The target is a PPPDE domain-containing protein from the CUG-Ser2 clade.

Target sequence: MSEEDQSFPVKLYVYDLSQGMARAMSPQIIGIQIDAIYHTSLVVHGKEFFFSRGISFTNPPGSTIYGQPIEVVDLGETFITEDLLNDYLDNMKAEYHENSYDLFQHNCNHFSNELSDFLVNKQIPSKIRDLPSLVLSTPMGQMFSQMLSSQLTAYATSVGPNDHSL

Starting minibinder: MSEREKIKRKKRELFEELFKLFDELKEILKADPDDPENQEKAVEIFKKMLEKIREFYKENYGRDPDLAEWLDYLRVVVILFGRQ

Predicted complex (target, then binder):
């Protein structure tokens, strides 16, 4: 076998942050069936990559605090080596640093989508990408998003710097 | 019950507390969203929601959540209860 033609499988791990509540409650509460509130990560080269406290990974895949994925999507195969991937991730760090996380505009699913496009020239499933618009279409949702933007970082800064957890 | 299953149950209990706090926050803002006193009360409830998430992390993971982790919990609450 030629090592010059080696390709590597790419998977999307899909998690439900709501612990099943979105599927159970969403028709009654919001009048629309939502099957999950999604967190996603990309698995390639034996590591699970995700955006949370900056760009992070776990080894082996499936060992995060998110538990077991509710779905594993086969995104195909990539010729991108681990070294090239690491170089690309280093370039992404300026955009995906730990203080850039945003509830609807810049989250783990945006990272997964960008990385999927780099590795296999595919977008992640639209059901995952389209969910934020439900909230941002309402005045209350917009107001709460503005409150989050102004208050979360201030609160986290007030408690985080004194806790050496970083 | 495994430790993972115990944490999942505690996480659902956390969400129930967050939903109650978020309902209270919504009621204050619906009354008069431009009133500075109501805005201050809403911020206090929001900080309590953040504190509940932090307490859950300290108890179950021995650390504070990072910003994305706080936001993941808030995303569940806002998506499910923020349209009303």
């Amino acid at each position: 076998m030629s090592e010059e033609d080696q390709s590597f499988p790419v998977k999307l791990y899909v998690y439900d942050l709501s612990q099943g509540m979105a599927r159970a409650m969403s028709p009654q509460i919001i009048g629309i069936q939502i099957d999950a509130i999604y967190h996603t990560s990309l698995v390639v080269h034996g590591k699970e990559f995700f955006f949370s406290r900056g760009i992070s990974f776990t080894n082996p895949p499936g060992s995060t605090i998110y538990g077991q994925p509710i779905e594993v999507v086969d995104l195909g195969e990539t010729f991108i080596t681990e070294d090239l991937l690491n170089d690309y991730l280093d370039n992404m760090k300026a955009e995906y640093h730990e203080n850039s996380y945003d509830l609807f505009q810049h989250n783990c699913n945006h990272f997964s989508n960008e990385l999927s496009d780099f590795l296999v020239n595919k977008q992640i499933p639209s059901k995952i990408r389209d969910l934020p618009s439900l909230v941002l279409s309402t005045p209350m949702g917009q107001m709460f998003s503005q409150m989050l933007s102004s208050q979360l970082t201030a609160y986290a800064t007030s408690v985080g710097p004194n806790d050496h957890s970083l | 019950m495994s430790e993972r299953e115990k944490i999942k149950r505690k996480k659902r209990e956390l969400f129930e507390e967050l939903f109650k706090l978020f309902d209270e926050l919504k009621e204050i803002l619906k009354a008069d969203p431009d009133d500075p006193e109501n805005q201050e009360k809403a911020v206090e409830i929001f900080k309590k929601m953040l504190e509940k998430i932090r307490e859950f992390y300290k108890e179950n993971y021995g650390r504070d959540p990072d910003l994305a982790e706080w936001l993941d919990y808030l995303r569940v609450v806002v998506i499910l209860f923020g349209r009303q």

All structures and binding effects here are computed rather than measured, and they may be mistaken.

## Step 1: Phe15

Binder Phe15, in helix 1, rests against target Met21. How does p.Phe15Val compare with the reference, the best design so far and at present the starting one?

It ranks worse and is dropped. No reliable complex emerges, perhaps because a short, branched valine cannot cover the methionine as a ring does.

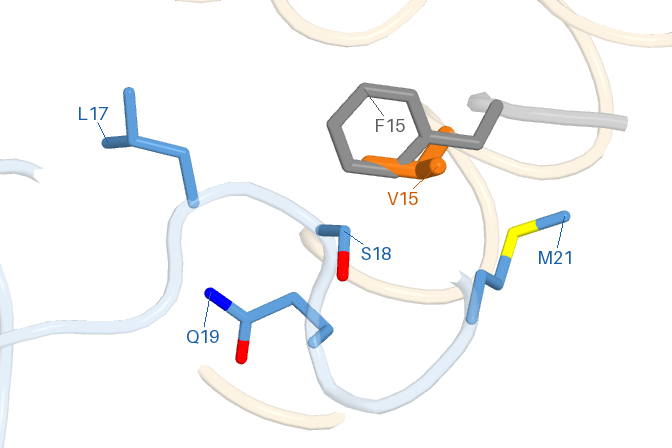
The swap p.Phe15Val near target Gln19 and Met21, with the old side chain gray, the new one orange and target residues blue. Here and below, any dashes link polar atoms that lie close in one sampled model; the discussion ignores those that don't recur across predictions.

## Step 2: Arg75

In helix 3, binder Arg75 hydrogen-bonds to the backbone of target Tyr38 and lies against Leu103 and Phe104. What does p.Arg75Ala do?

The swap is predicted to be neutral, and the reference stands. Alanine keeps only Leu103, while binder Phe22 and Lys26 pick up target Met140. The arginine's contacts seem dispensable, or else offset by shifts elsewhere.

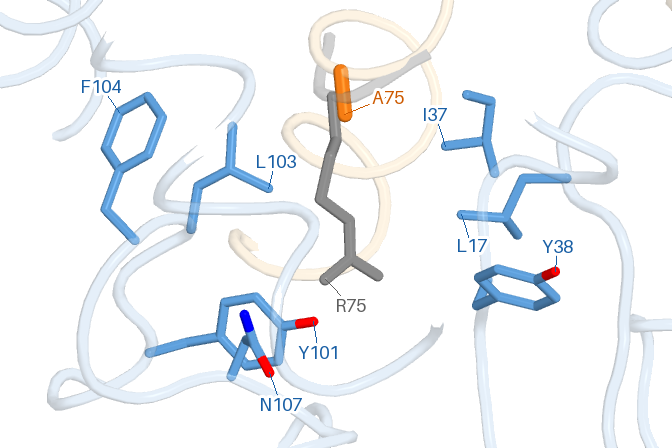
The swap p.Arg75Ala beside target Tyr38, Leu103 and Phe104.

## Step 3: Phe46

Binder Phe46, in helix 2, meets the helical target residues Leu148, Gln151 and Leu152. How does p.Phe46Trp fare?

It is superior by the score and becomes the reference. Tryptophan keeps Leu148 and Gln151 but leaves Leu152, and binder Arg12 and Leu80 gain target Met21 and Ser26, respectively. The broader ring may seat the binder better, though its own contacts do not explain the gain.

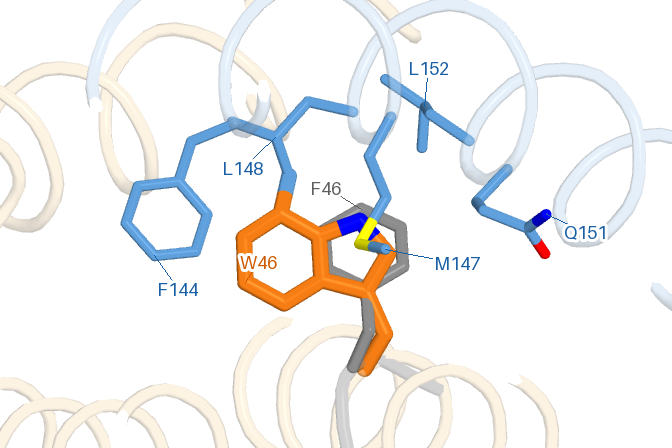
The swap p.Phe46Trp against target Leu148, Gln151 and Leu152.

## Step 4: Leu80

Near the end of helix 3, binder Leu80 touches target Ala22 and Ser26. What follows from p.Leu80Gln?

Predicted affinity decreases sharply, so leucine stays. The variant cannot be placed on the target with confidence. A polar amide probably pays for shedding water at a spot that suits a hydrocarbon side chain.

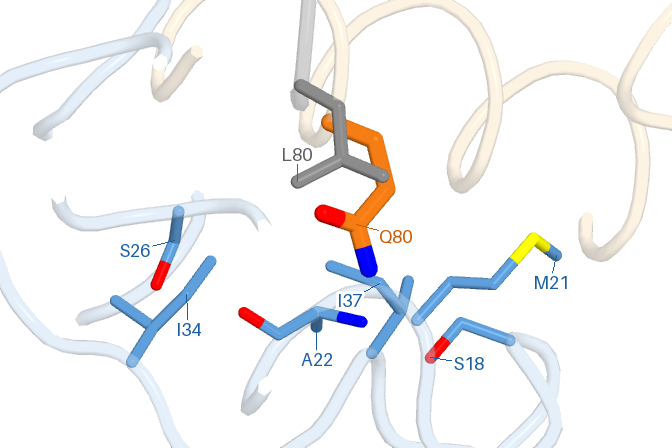
The swap p.Leu80Gln, overlaid on the reference pose, near target Ala22 and Ser26.

## Step 5: Phe22

Binder Phe22, in helix 1, packs against target Phe144. What is the effect of p.Phe22Glu?

The calculation strongly disfavors it, and it is discarded. No dependable binding arrangement is found. Glutamate removes an aromatic pairing and brings charge to a nonpolar surface, and either could be costly.

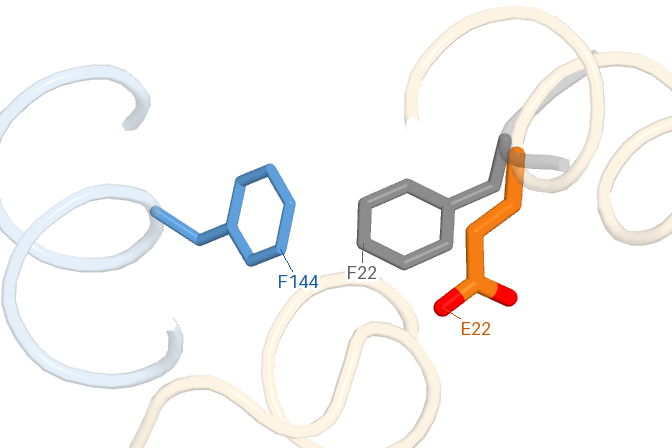
The swap p.Phe22Glu, overlaid on the reference pose, beside target Phe144.

## Step 6: Leu50 and Arg75

Binder Leu50, in helix 2, touches target Leu152 and Tyr155. Binder Arg75 bonds to the target's Tyr38 backbone and contacts Leu103, Phe104 and Asn107. How does p.Leu50Arg/p.Arg75Lys rank?

The pair ranks worse, and neither swap is kept. Lys75 retains the backbone bond and touches target Ile37 and Leu103. Arg50 holds only Tyr155, and other helix 2 residues lose target Gln151 and Val159. Since position 75 tolerates alanine, the new charge at 50 is the likelier cause, but the pair cannot prove it.

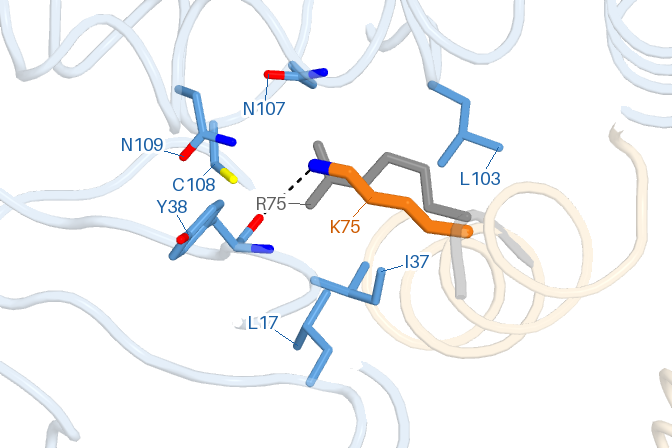
The swap p.Arg75Lys near target Ile37, Tyr38 and Leu103.

## Step 7: Trp70

Binder Trp70, in helix 3, lies against target Leu152, Tyr155 and Ala156. Where does p.Trp70Tyr land?

It is predicted to be beneficial and joins the reference. Tyrosine only grazes target Ala156 and Gly160, while binder Arg83 gains target Thr138. The smaller ring might relieve crowding, but the contacts offer no clear explanation.

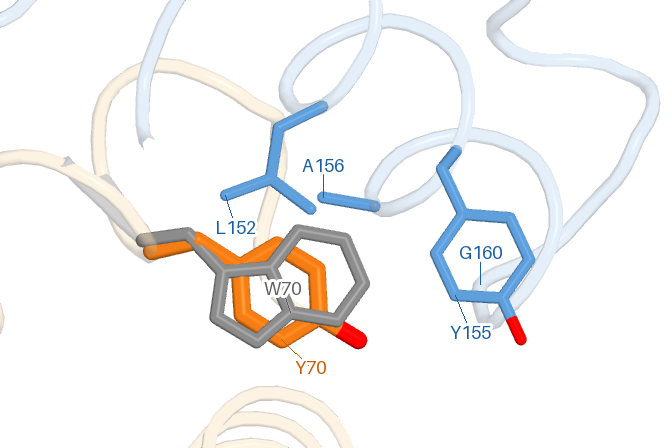
The swap p.Trp70Tyr near target Leu152, Tyr155, Ala156 and Gly160.

## Step 8: Ala68

Binder Ala68, in helix 3, sits against target Ser52 and Tyr101. What happens with p.Ala68Asp?

The variant is far inferior by the score, so alanine remains. Its position on the target is uncertain. A site that fits a methyl group may lack both the room and the water that a carboxylate needs.

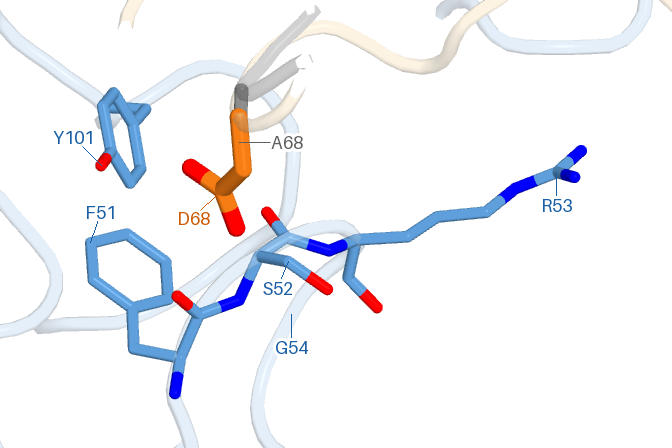
The swap p.Ala68Asp, overlaid on the reference pose, near target Ser52, Arg53 and Tyr101.

## Step 9: Phe22

Binder Phe22 still leans on target Phe144. How does the uncharged swap p.Phe22Asn compare?

It ranks far worse and is set aside, again without a trustworthy model of the complex. Charge alone therefore seems not to explain step 5. Glutamate and asparagine both give up a large nonpolar ring, which is probably what this site needs.

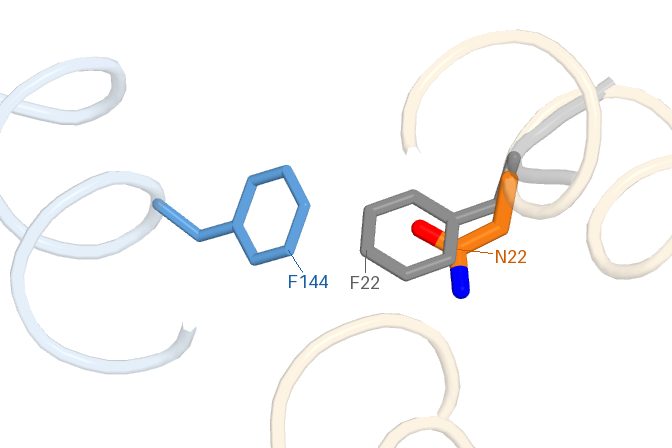
The swap p.Phe22Asn, overlaid on the reference pose, beside target Phe144.

## Step 10: Tyr70 and Arg83

Binder Tyr70 brushes target Ala156 and Gly160. Binder Arg83, in the tail, contacts target Ile30, Leu134, Val135 and Thr138 and bonds to the Leu134 backbone. What does p.Tyr70Trp/p.Arg83Asp bring?

The combination is predicted to be highly deleterious, and the reference is unchanged. Trp70 recovers its former contacts, but Asp83 keeps only Thr138, and binder Gly82 loses its backbone bond to target Gly141. Undoing step 7 presumably costs something. The rest may reflect aspartate's short reach and inability to donate arginine's hydrogen bond.

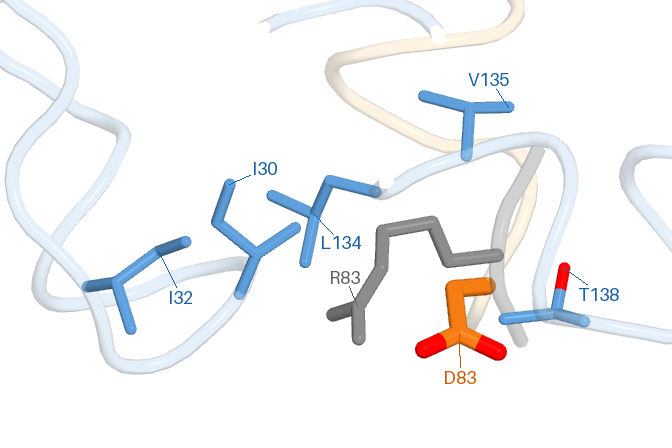
The swap p.Arg83Asp near target Ile30, Leu134, Val135 and Thr138.

## Step 11: Leu80

In the current reference, binder Leu80 touches target Ala22. What comes of p.Leu80Phe?

Predicted affinity decreases steeply, and the swap is rejected. The ring reaches target Met21, Ala22, Met25, Ser26 and Ile29, yet binder Lys8 loses its backbone bond to target Gln19 and binder Arg83 leaves target Thr138. The added bulk may displace other contacts. Taken with step 4, this suggests that both size and nonpolar character matter here.

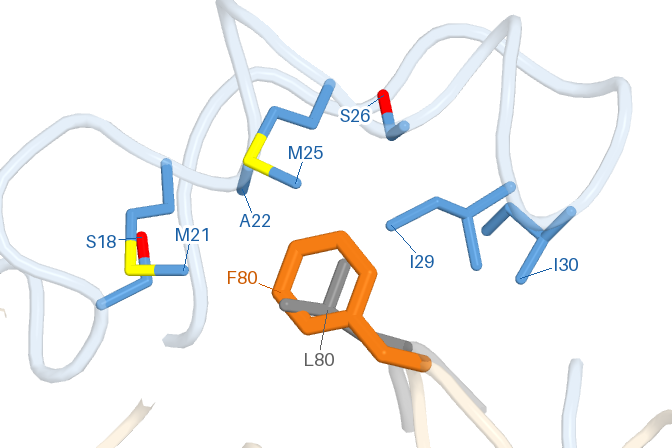
The swap p.Leu80Phe among target Met21, Ala22, Met25, Ser26 and Ile29.

## Step 12: Leu50 and Leu71

Binder Leu50 now has no consistent target partner, while binder Leu71, in helix 3, touches target Tyr101 and Leu103. How does p.Leu50Phe/p.Leu71Gln perform?

The calculation favors it, and both swaps enter the reference. Phe50 lies against target Gln151, Leu152 and Tyr155. Gln71 hydrogen-bonds to the backbone of target Tyr101 and Leu103 and touches Leu148 and Leu152. The ring plausibly fills a gap while the amide satisfies a loop's backbone, but this step cannot divide the credit.

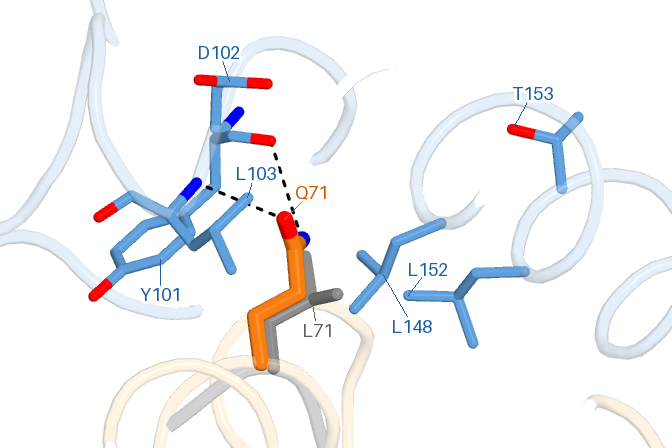
The swap p.Leu71Gln near target Tyr101, Leu103, Leu148 and Leu152.

## Step 13: Arg12 and Asp72

Binder Arg12, in helix 1, touches target Gln19 and bonds to its backbone. Binder Asp72, in helix 3, touches target Leu17 and hydrogen-bonds to Tyr66. What is the verdict on p.Arg12Gln/p.Asp72Tyr?

It ranks far worse, and both original residues stay. No convincing complex is obtained. Tyrosine may be too bulky for the aspartate's place, and glutamine too short to reach Gln19. Either swap, or both, could be responsible.

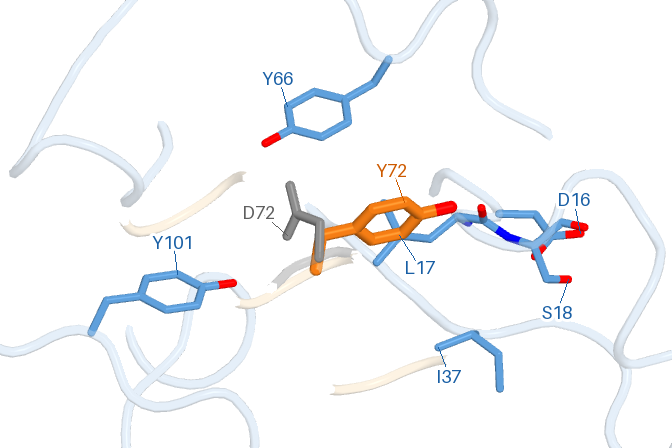
The swap p.Asp72Tyr, overlaid on the reference pose, near target Leu17, Tyr66 and Tyr101.

## Step 14: Phe50

Binder Phe50 spans target Gln151, Leu152 and Tyr155. What does p.Phe50Ile change?

The result is inferior by the score, so phenylalanine is retained. Isoleucine touches only Tyr155, and binder Gln71 loses target Leu148. With this swap made alone, the ring appears to matter in its own right, probably by covering more of the target helix than leucine, isoleucine or arginine does.

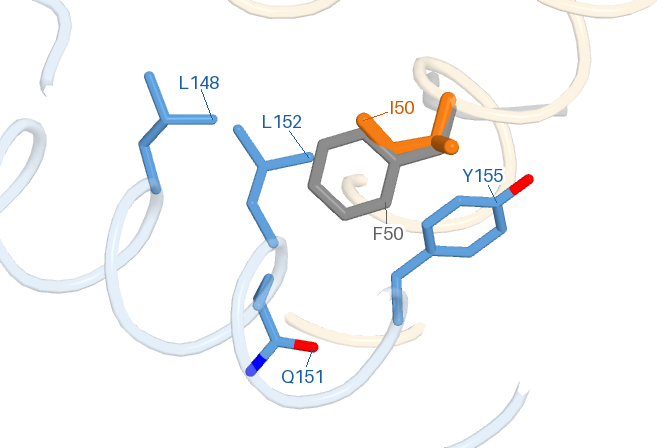
The swap p.Phe50Ile against target Gln151, Leu152 and Tyr155.

## Step 15: Val76

Binder Val76, in helix 3, nestles among target Leu17, Ser18 and Ile37. How does p.Val76Leu turn out?

It is predicted to be deleterious and is not adopted. Leucine keeps Ile37 but trades Leu17 and Ser18 for Ala22. Binder Leu80 loses that same alanine, and binder Asp72 loses its bond to target Tyr66. The longer side chain seems to disturb its neighbors' fit.

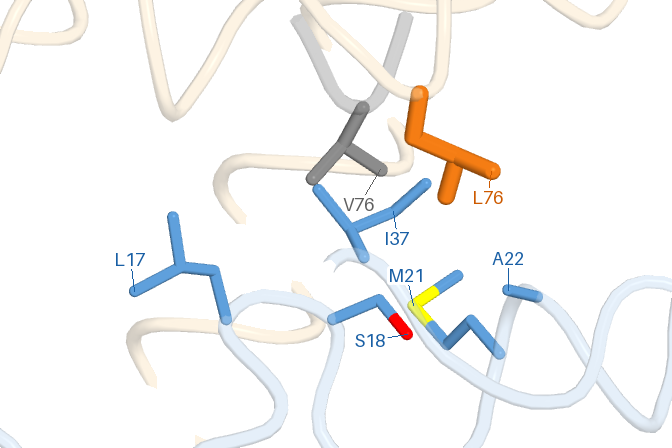
The swap p.Val76Leu near target Leu17, Ser18, Ala22 and Ile37.

## Step 16: Asp64

Binder Asp64, in the loop before helix 3, makes no lasting contact with the target. What does p.Asp64Glu do?

Predicted affinity is essentially unchanged, and the reference keeps aspartate. Glutamate just skims target Gly160 and Pro161. Keeping the same charge at the interface's edge probably alters little.

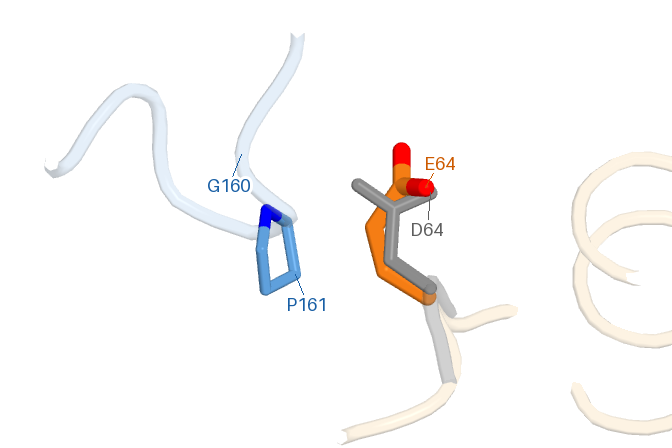
The swap p.Asp64Glu near target Gly160 and Pro161.

## What the predictions favor

The best design is the reference from step 12, carrying p.Phe46Trp/p.Leu50Phe/p.Trp70Tyr/p.Leu71Gln. It ranks far better than the start, and its interface is predicted with confidence.

Final minibinder: MSEREKIKRKKRELFEELFKLFDELKEILKADPDDPENQEKAVEIWKKMFEKIREFYKENYGRDPDLAEYQDYLRVVVILFGRQ

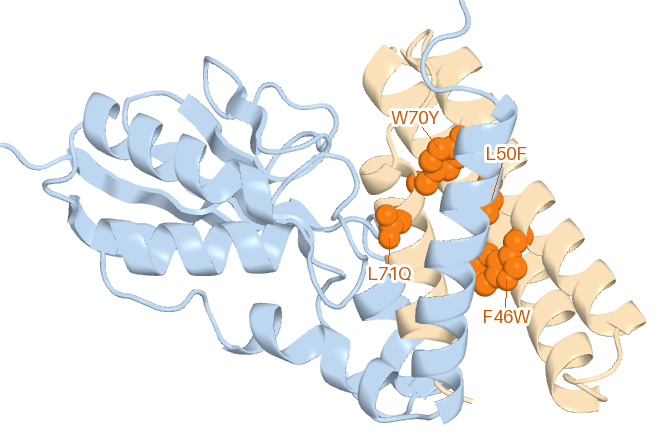
The whole final complex, with the target pale blue, the binder pale orange and side chains that differ from the start as orange spheres.

The predictions favor aromatic side chains along the target's helical surface from Phe144 to Tyr155: phenylalanine at binder positions 22 and 50, tryptophan at 46 and tyrosine at 70, which in the final model rests on target Leu152 and Tyr155. Binder Phe15 is likewise preferred to valine against target Met21. Along helix 3, close fit seems to count for more than bulk, favoring alanine at 68, valine at 76 and leucine at 80.

Polar side chains appear useful where they find hydrogen-bond partners: binder Gln71 with the backbone of target Tyr101 and Leu103, binder Asp72 with target Tyr66, and binder Arg12 and Arg83 with the backbone of target Gln19 and Leu134, respectively. Each was changed only alongside another swap, so that support is tentative. Binder positions 64 and 75 tolerate glutamate and alanine, respectively.

The calculations argue against polar or charged replacements at binder positions 22, 68 and 80, against giving up the rings at 15 and 50, and against enlarging 76 or 80, even when the larger side chain touches more of the target.